The target was an RNA polymerase sigma-70 factor from Odoribacteraceae, possibly one domain of it.
Target sequence: MVTIKDTTLIKSFNEGDPMAFKVIFDRYYKILCSYTYHFIRTPYAVDDIVQDIFVALWNRREKFDCIEKISSFLFVSARNACLNHAKHEQMKAAKLKEFVAQTDEAVYDDYIIMAEFDQKLNHWLESLPTECRKIIDMSVSGMKNDEIAKALNISINTVKNQKVKGFKILKELYKDEYLTILFYIFISLGAK
Starting binder, the first parent: MKVTRKQYERIERLGIAAIKRIAQLEAIIMNDDPEEALKDYKKLVKKGSKKLRKRMKEEFEIVD
Every structure here was predicted and every verdict on binding was inferred from those predictions; nothing was measured.

The first variant was Q24L/E59Q. In the parent, the binder's Q24, on helix 1, only grazed the target's R41, while E59, on helix 2, packed against the target's L179. Q24L/E59Q: no predicted change in binding, so the parent stayed. L24 now lay against the target's Y35 and F39, and Q59 kept E59's contact with L179. The added greasy contact was probably too marginal to matter.

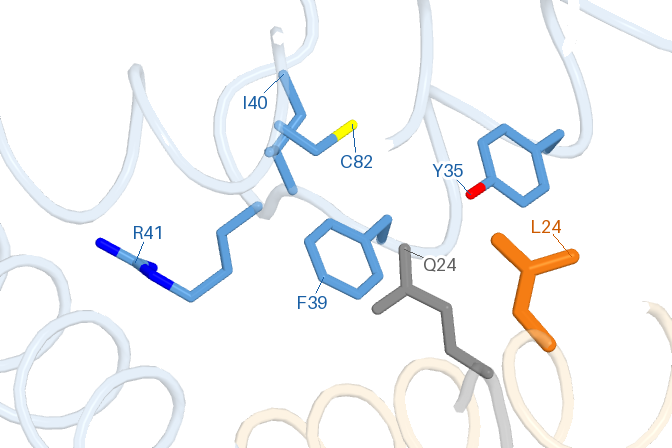
Close-up of Q24L, with the old side chain in gray, the new one in orange and target residues including Y35, F39 and R41 in blue. Throughout, dashed lines are the polar contacts of just the one model drawn; the discussion ignores those that don't recur across predictions.

The next variant was I29G/R55A. I29, on helix 1, packed on the target's I136, V140, K163 and F167, and its backbone hydrogen-bonded to K163. R55, on helix 2, hydrogen-bonded to the backbone of the target's D176 and packed on L179. I29G/R55A on the target: no predicted effect, and the parent stayed. G29 kept only the backbone bond, and A55 just grazed L179 and L182. The pose shifted, however, and the binder's R10 and E26 gained hydrogen bonds to the backbone of A106 and to Y174, which may have offset the losses.

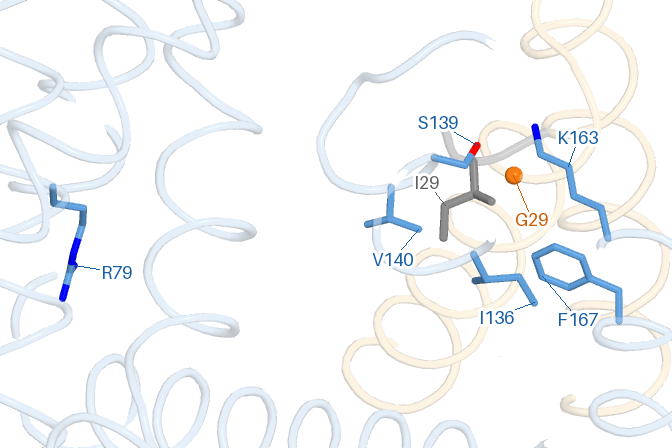
Close-up of I29G, with target residues I136, V140, K163 and F167 among those drawn.

A27I/R55M came next. A27, on helix 1, had no steady contact with the target; R55 held the D176 backbone and L179 as before. What was modeled here was A27I/R55M, and it appeared to impair binding to the target, so the parent was kept. I27 still touched nothing steadily, and M55 packed on Y178 and L179. The pose moved: I28 gained a backbone hydrogen bond to S139, but E26 lost its salt bridge with the target's K171 and E59 lost L179. The lost charge pair may be part of the cost, though neither change can be blamed alone.

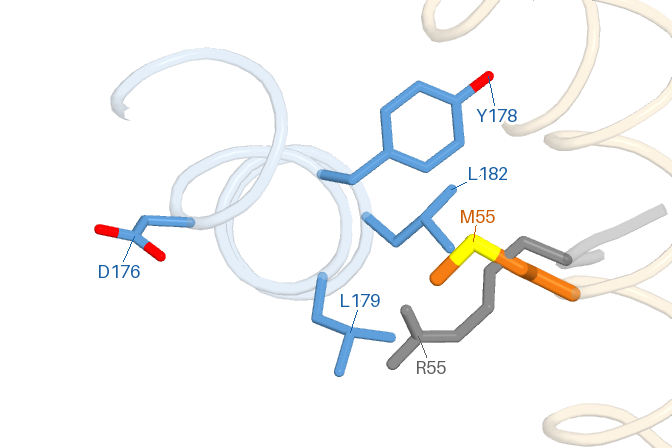
Close-up of R55M, with target residues D176, Y178, L179 and L182.

The variant after that was R21W/I28K, both on helix 1. R21 packed on the target's M114, F117 and D118 and formed a salt bridge with D118; I28 packed on F39. As a variant of the parent, R21W/I28K was predicted to be a weaker binder of the target, and it was dropped. The model gave no placement firm enough to read new contacts from. One plausible reason is that tryptophan, being uncharged, cannot replace arginine's pairing with D118.

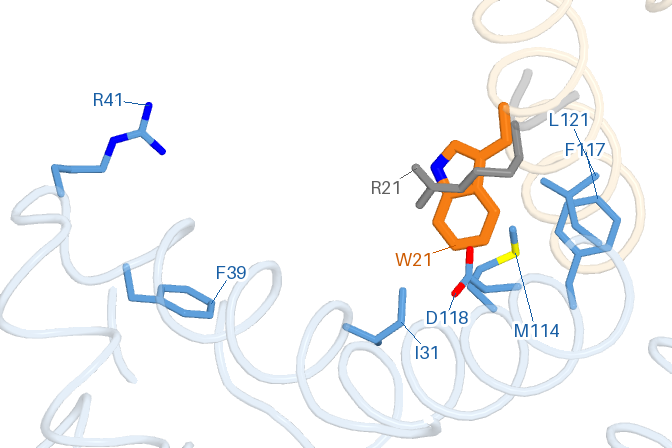
Close-up of R21W, with target residues including M114, F117 and D118.

L14Y/M30W enlarged two greasy side chains on helix 1. L14 packed on the target's I113 and I185, and M30 on K163, V164 and F167. Think of L14Y/M30W as a severe predicted downgrade to binding; the parent stayed. Again no trustworthy pose emerged, so the new contacts are unknown. The larger aromatic rings may not have fitted where leucine and methionine had, but the pair cannot be separated.

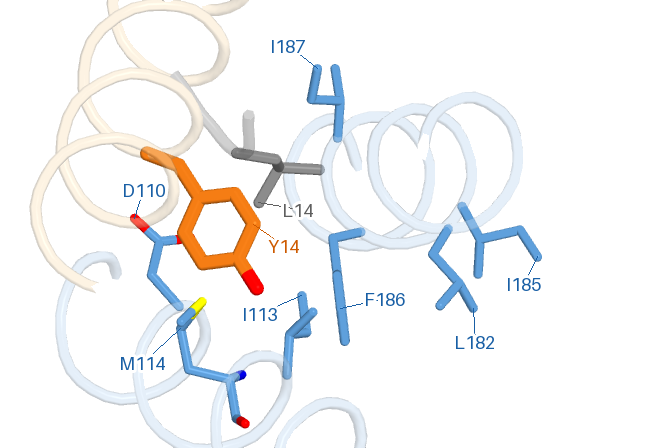
Close-up of L14Y, with target residues including D110, I113, M114 and I185.

G15M/E26I followed, also on helix 1. G15 had no steady contact, while E26 packed on the target's F167 and formed a salt bridge with K171. G15M/E26I: a worse binder by prediction, and not carried forward. M15 did find company, packing on L182, F183 and F186, and I26 stayed on F167. In the shifted pose D32 hydrogen-bonded to N145, but I19 lost Y178 and E59 lost L179. Isoleucine has no charge to offer K171, which may have outweighed the new greasy contacts.

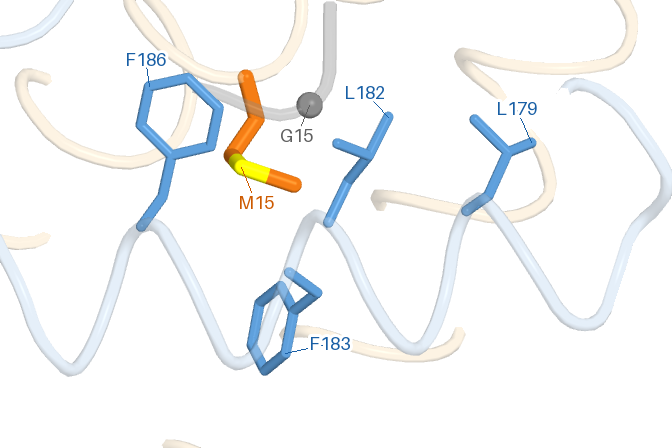
Close-up of G15M, with target residues L179, L182, F183 and F186.

E26V/D32T changed position 26 again, together with a loop residue. E26 made the same contacts with F167 and K171; D32 packed on the target's K144 and N145 and hydrogen-bonded to the N145 backbone. E26V/D32T on the target: unfavorable, as predicted, and the parent was retained. V26 still packed on F167, but T32 merely brushed S139, M143 and K163, and the pose shifted. Both changes removed a negative charge near target lysines, a likely but unproven cause.

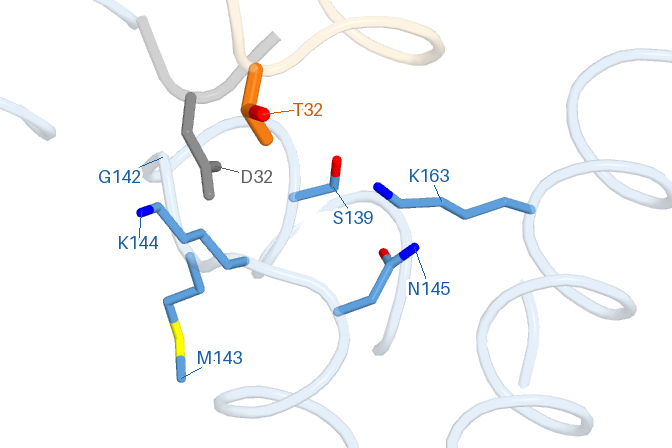
Close-up of D32T, with target residues including S139, K144, N145 and K163.

I29K/L52M returned to position 29. I29 still packed on I136, V140, K163 and F167, with its backbone bonded to K163; L52, on helix 2, packed on the target's L182. What was modeled was I29K/L52M, and it appeared to impair binding to the target badly, leaving the parent in place. No reliable pose was produced. Lysine would bring a positive charge close to the target's K163, a problem that glycine at this position did not pose, though L52M may have contributed.

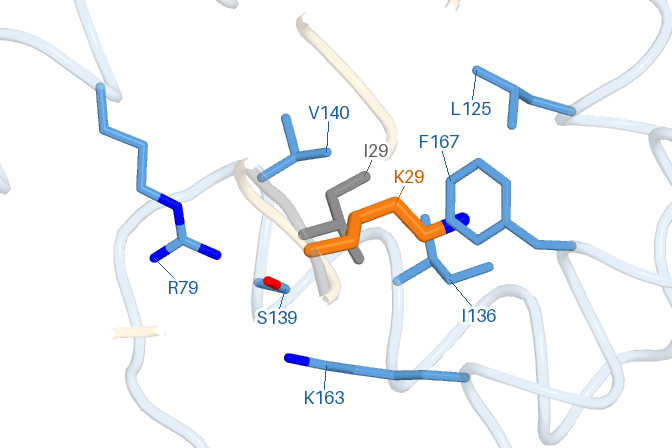
Close-up of I29K, laid onto the earlier design's pose, with target residues including I136, V140, K163 and F167.

Q24W/R55K revisited two positions. Q24 barely reached R41, and R55 held the D176 backbone and L179. As a variant of the parent, Q24W/R55K was predicted to be an equally effective binder of the target, so nothing was carried forward. W24 made no steady contact, and K55 only grazed Y178 and L182, while the binder's I11 picked up L189. Neither original side chain seems essential here, perhaps because both contacts were modest.

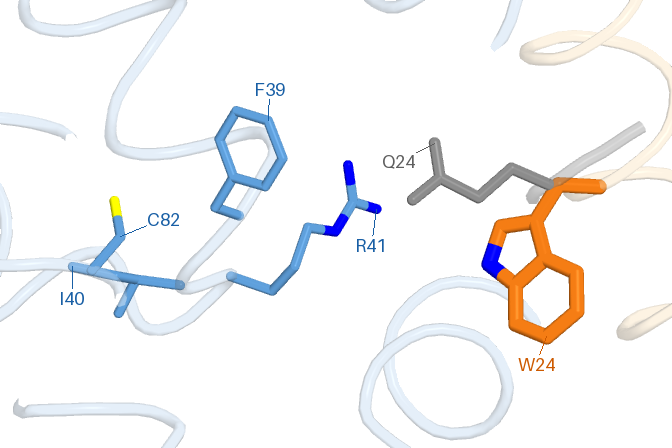
Close-up of Q24W, with target residues F39, I40, R41 and C82.

R21L/P34L came back to the arginine on helix 1. R21 packed on M114, F117 and D118 and paired with D118; P34, at the start of helix 2, had no steady contact. Think of R21L/P34L as a predicted downgrade to binding; the parent stayed. L21 kept only F117, while L34 gained the target's F99. Leucine, like tryptophan earlier, cannot pair with D118, which probably counted against it.

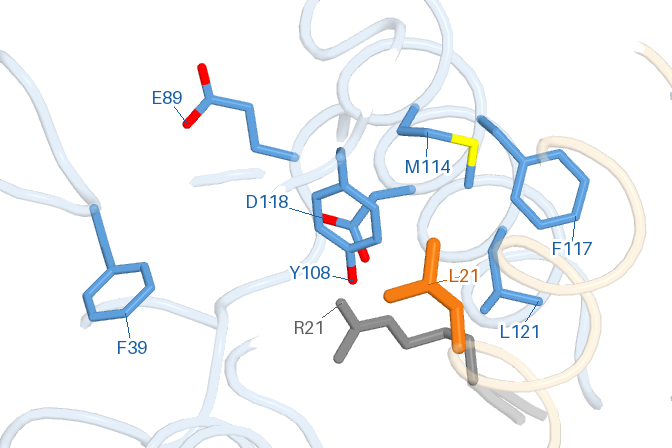
Close-up of R21L, with target residues including M114, F117, D118 and L121.

Q24R/E35K put two positive charges on the binder. Q24 only grazed R41, and E35, on helix 2, had no steady contact. Q24R/E35K: a better binder by prediction, so both changes were carried into a new parent. The contacts explain little of this: R24 just grazed the target's V140 and K35 touched nothing steadily. The pose shifted and R10 gained a hydrogen bond to the A106 backbone, which may have helped. Credit cannot be divided between the two changes.

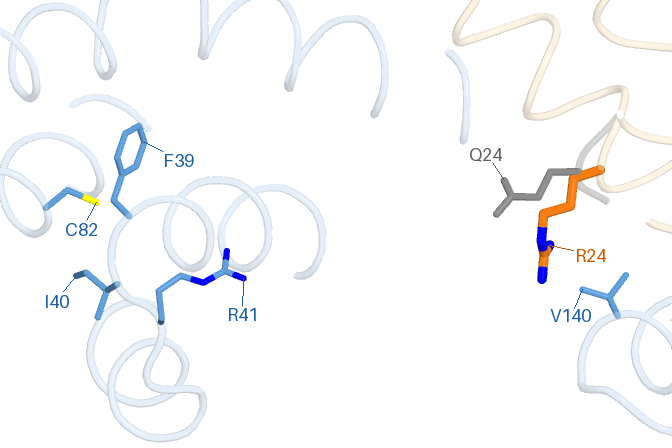
Close-up of Q24R, with target residues including F39, R41 and V140.

A17T/K51I was built on that parent. A17, on helix 1, packed on the target's M114, and K51, on helix 2, on Y178. A17T/K51I on the target: unfavorable, as predicted, and the Q24R/E35K parent stood. Both replacements kept those contacts. M1 gained F183 and R21 gained a hydrogen bond to the M114 backbone, but R21 lost its packing on F117. That loss may have mattered; otherwise the contacts do not account for the result.

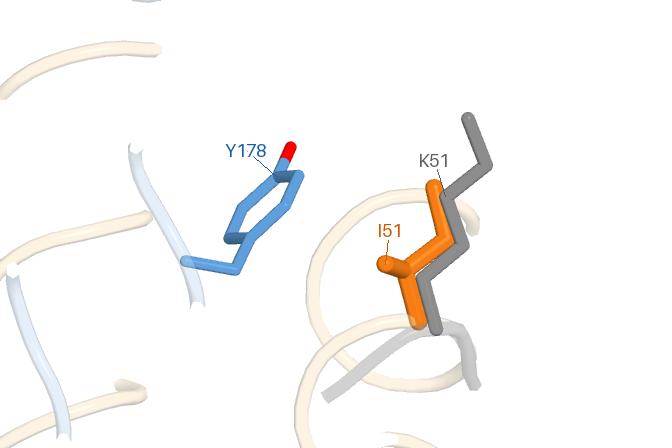
Close-up of K51I, with target residue Y178.

I11L/I28L swapped one greasy side chain for another at two places on helix 1. I11 packed on the target's I185 and F186; I28, in this parent, packed on S139 and V140. What was modeled was I11L/I28L, and it appeared to enhance binding to the target; both leucines were carried forward. L11 packed on F183 and F186, and L28 stayed on V140 while its backbone hydrogen-bonded to S139. R13 lost its salt bridge with D110. The new contacts may have more than paid for that, though the two changes remain unseparated.

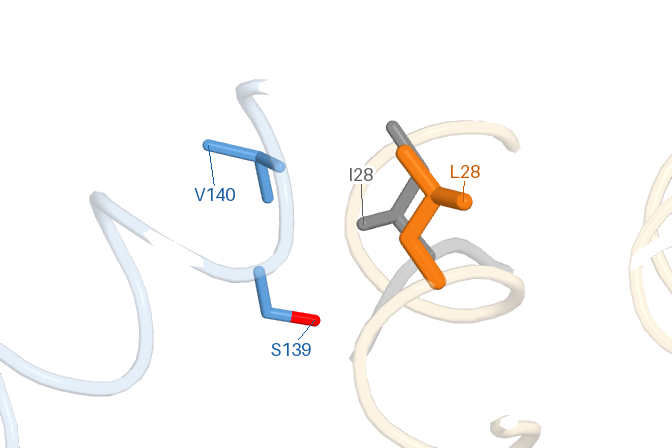
Close-up of I28L, with target residues S139 and V140.

L38K/F60W changed helix 2 and the short strand at the binder's end. L38 had no steady contact, and F60 packed on the target's F183. As a variant of the parent, L38K/F60W was predicted to be a stronger binder of the target, and it became the new parent. K38 still touched nothing steadily, while W60 spread over F183, F186 and I187. Q7 gained F186 and R55 gained L179, though E59 lost F183. Tryptophan's larger aromatic surface is the likeliest contributor.

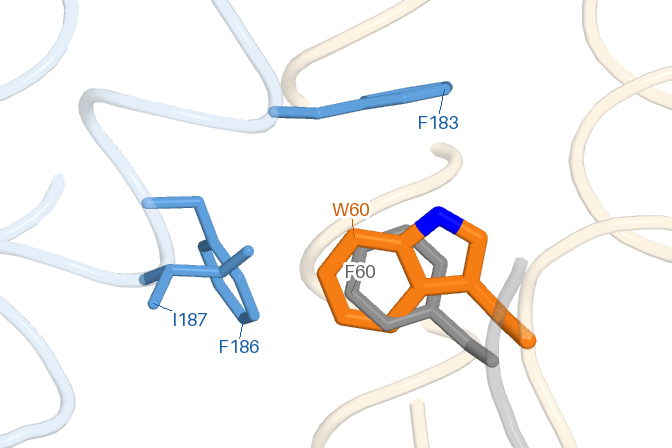
Close-up of F60W, with target residues F183, F186 and I187.

I22S/L28R altered helix 1 once more. I22 packed on the target's F117, Y174 and Y178; L28 held V140 and the backbone bond to S139. Think of I22S/L28R as a severe predicted downgrade to binding, so the parent was unchanged. No dependable pose came out. Serine is too small and polar to replace isoleucine among three aromatic residues, and that may explain much of it, but L28R could also have contributed.

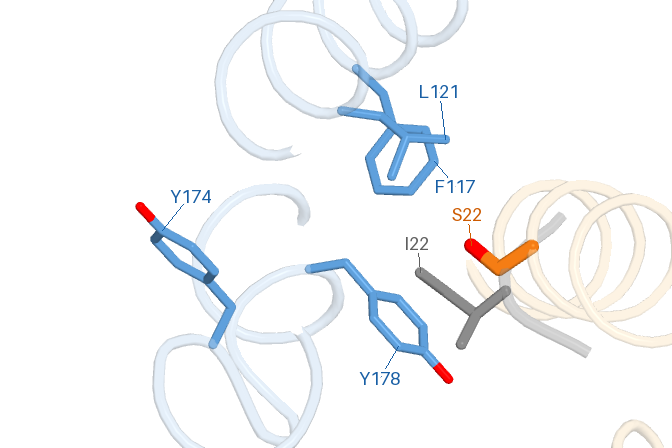
Close-up of I22S, with target residues F117, L121, Y174 and Y178.

The best design overall was therefore the L38K/F60W variant, which also carried Q24R, E35K, I11L and I28L. It was predicted to bind far better than the starting design.
Final binder: MKVTRKQYERLERLGIAAIKRIARLEALIMNDDPKEAKKDYKKLVKKGSKKLRKRMKEEWEIVD

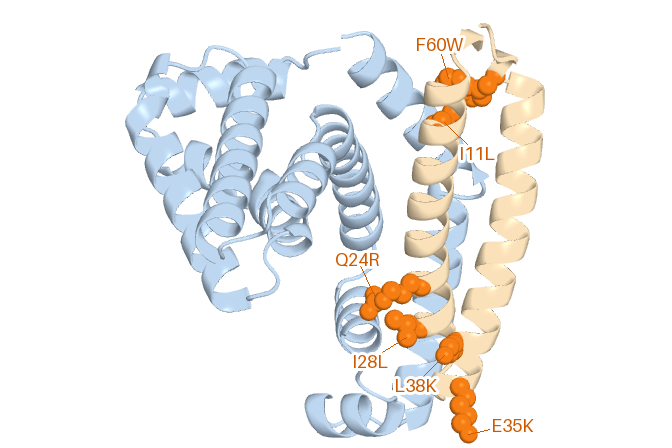
The whole final complex, with the target in pale blue, the binder in pale orange and the side chains that differ from the start as orange spheres.

The predictions favor a binder that lays a greasy helix 1 against this target and frames it with well-placed charges. In the final model, L11, L14, I22 and I29 fill the greasy stretch, meeting target residues such as I113, F117, F167 and F186. Position 22 seems to want a bulky greasy side chain, and position 14 should probably not grow to tyrosine. Position 29 tolerated glycine, so its packing may not be critical, but lysine there is best avoided. At position 28 leucine sat in a winning pair, while lysine and arginine each sat in losing ones.

Among the charges, R21 facing D118 and E26 facing K171 look most worth keeping: each was replaced twice by greasy residues, and every such variant fell, though always with a second change. D32 beside K144 and N145 deserves the same caution. K51 pairs with D176 in the final model, another reason to leave it. Position 55 is more forgiving, since alanine and lysine cost nothing noticeable. At the binder's end, a broad aromatic such as W60 suits F183, F186 and I187. The lysines at 35 and 38 came along with improvements but touched nothing steadily, so their value remains open.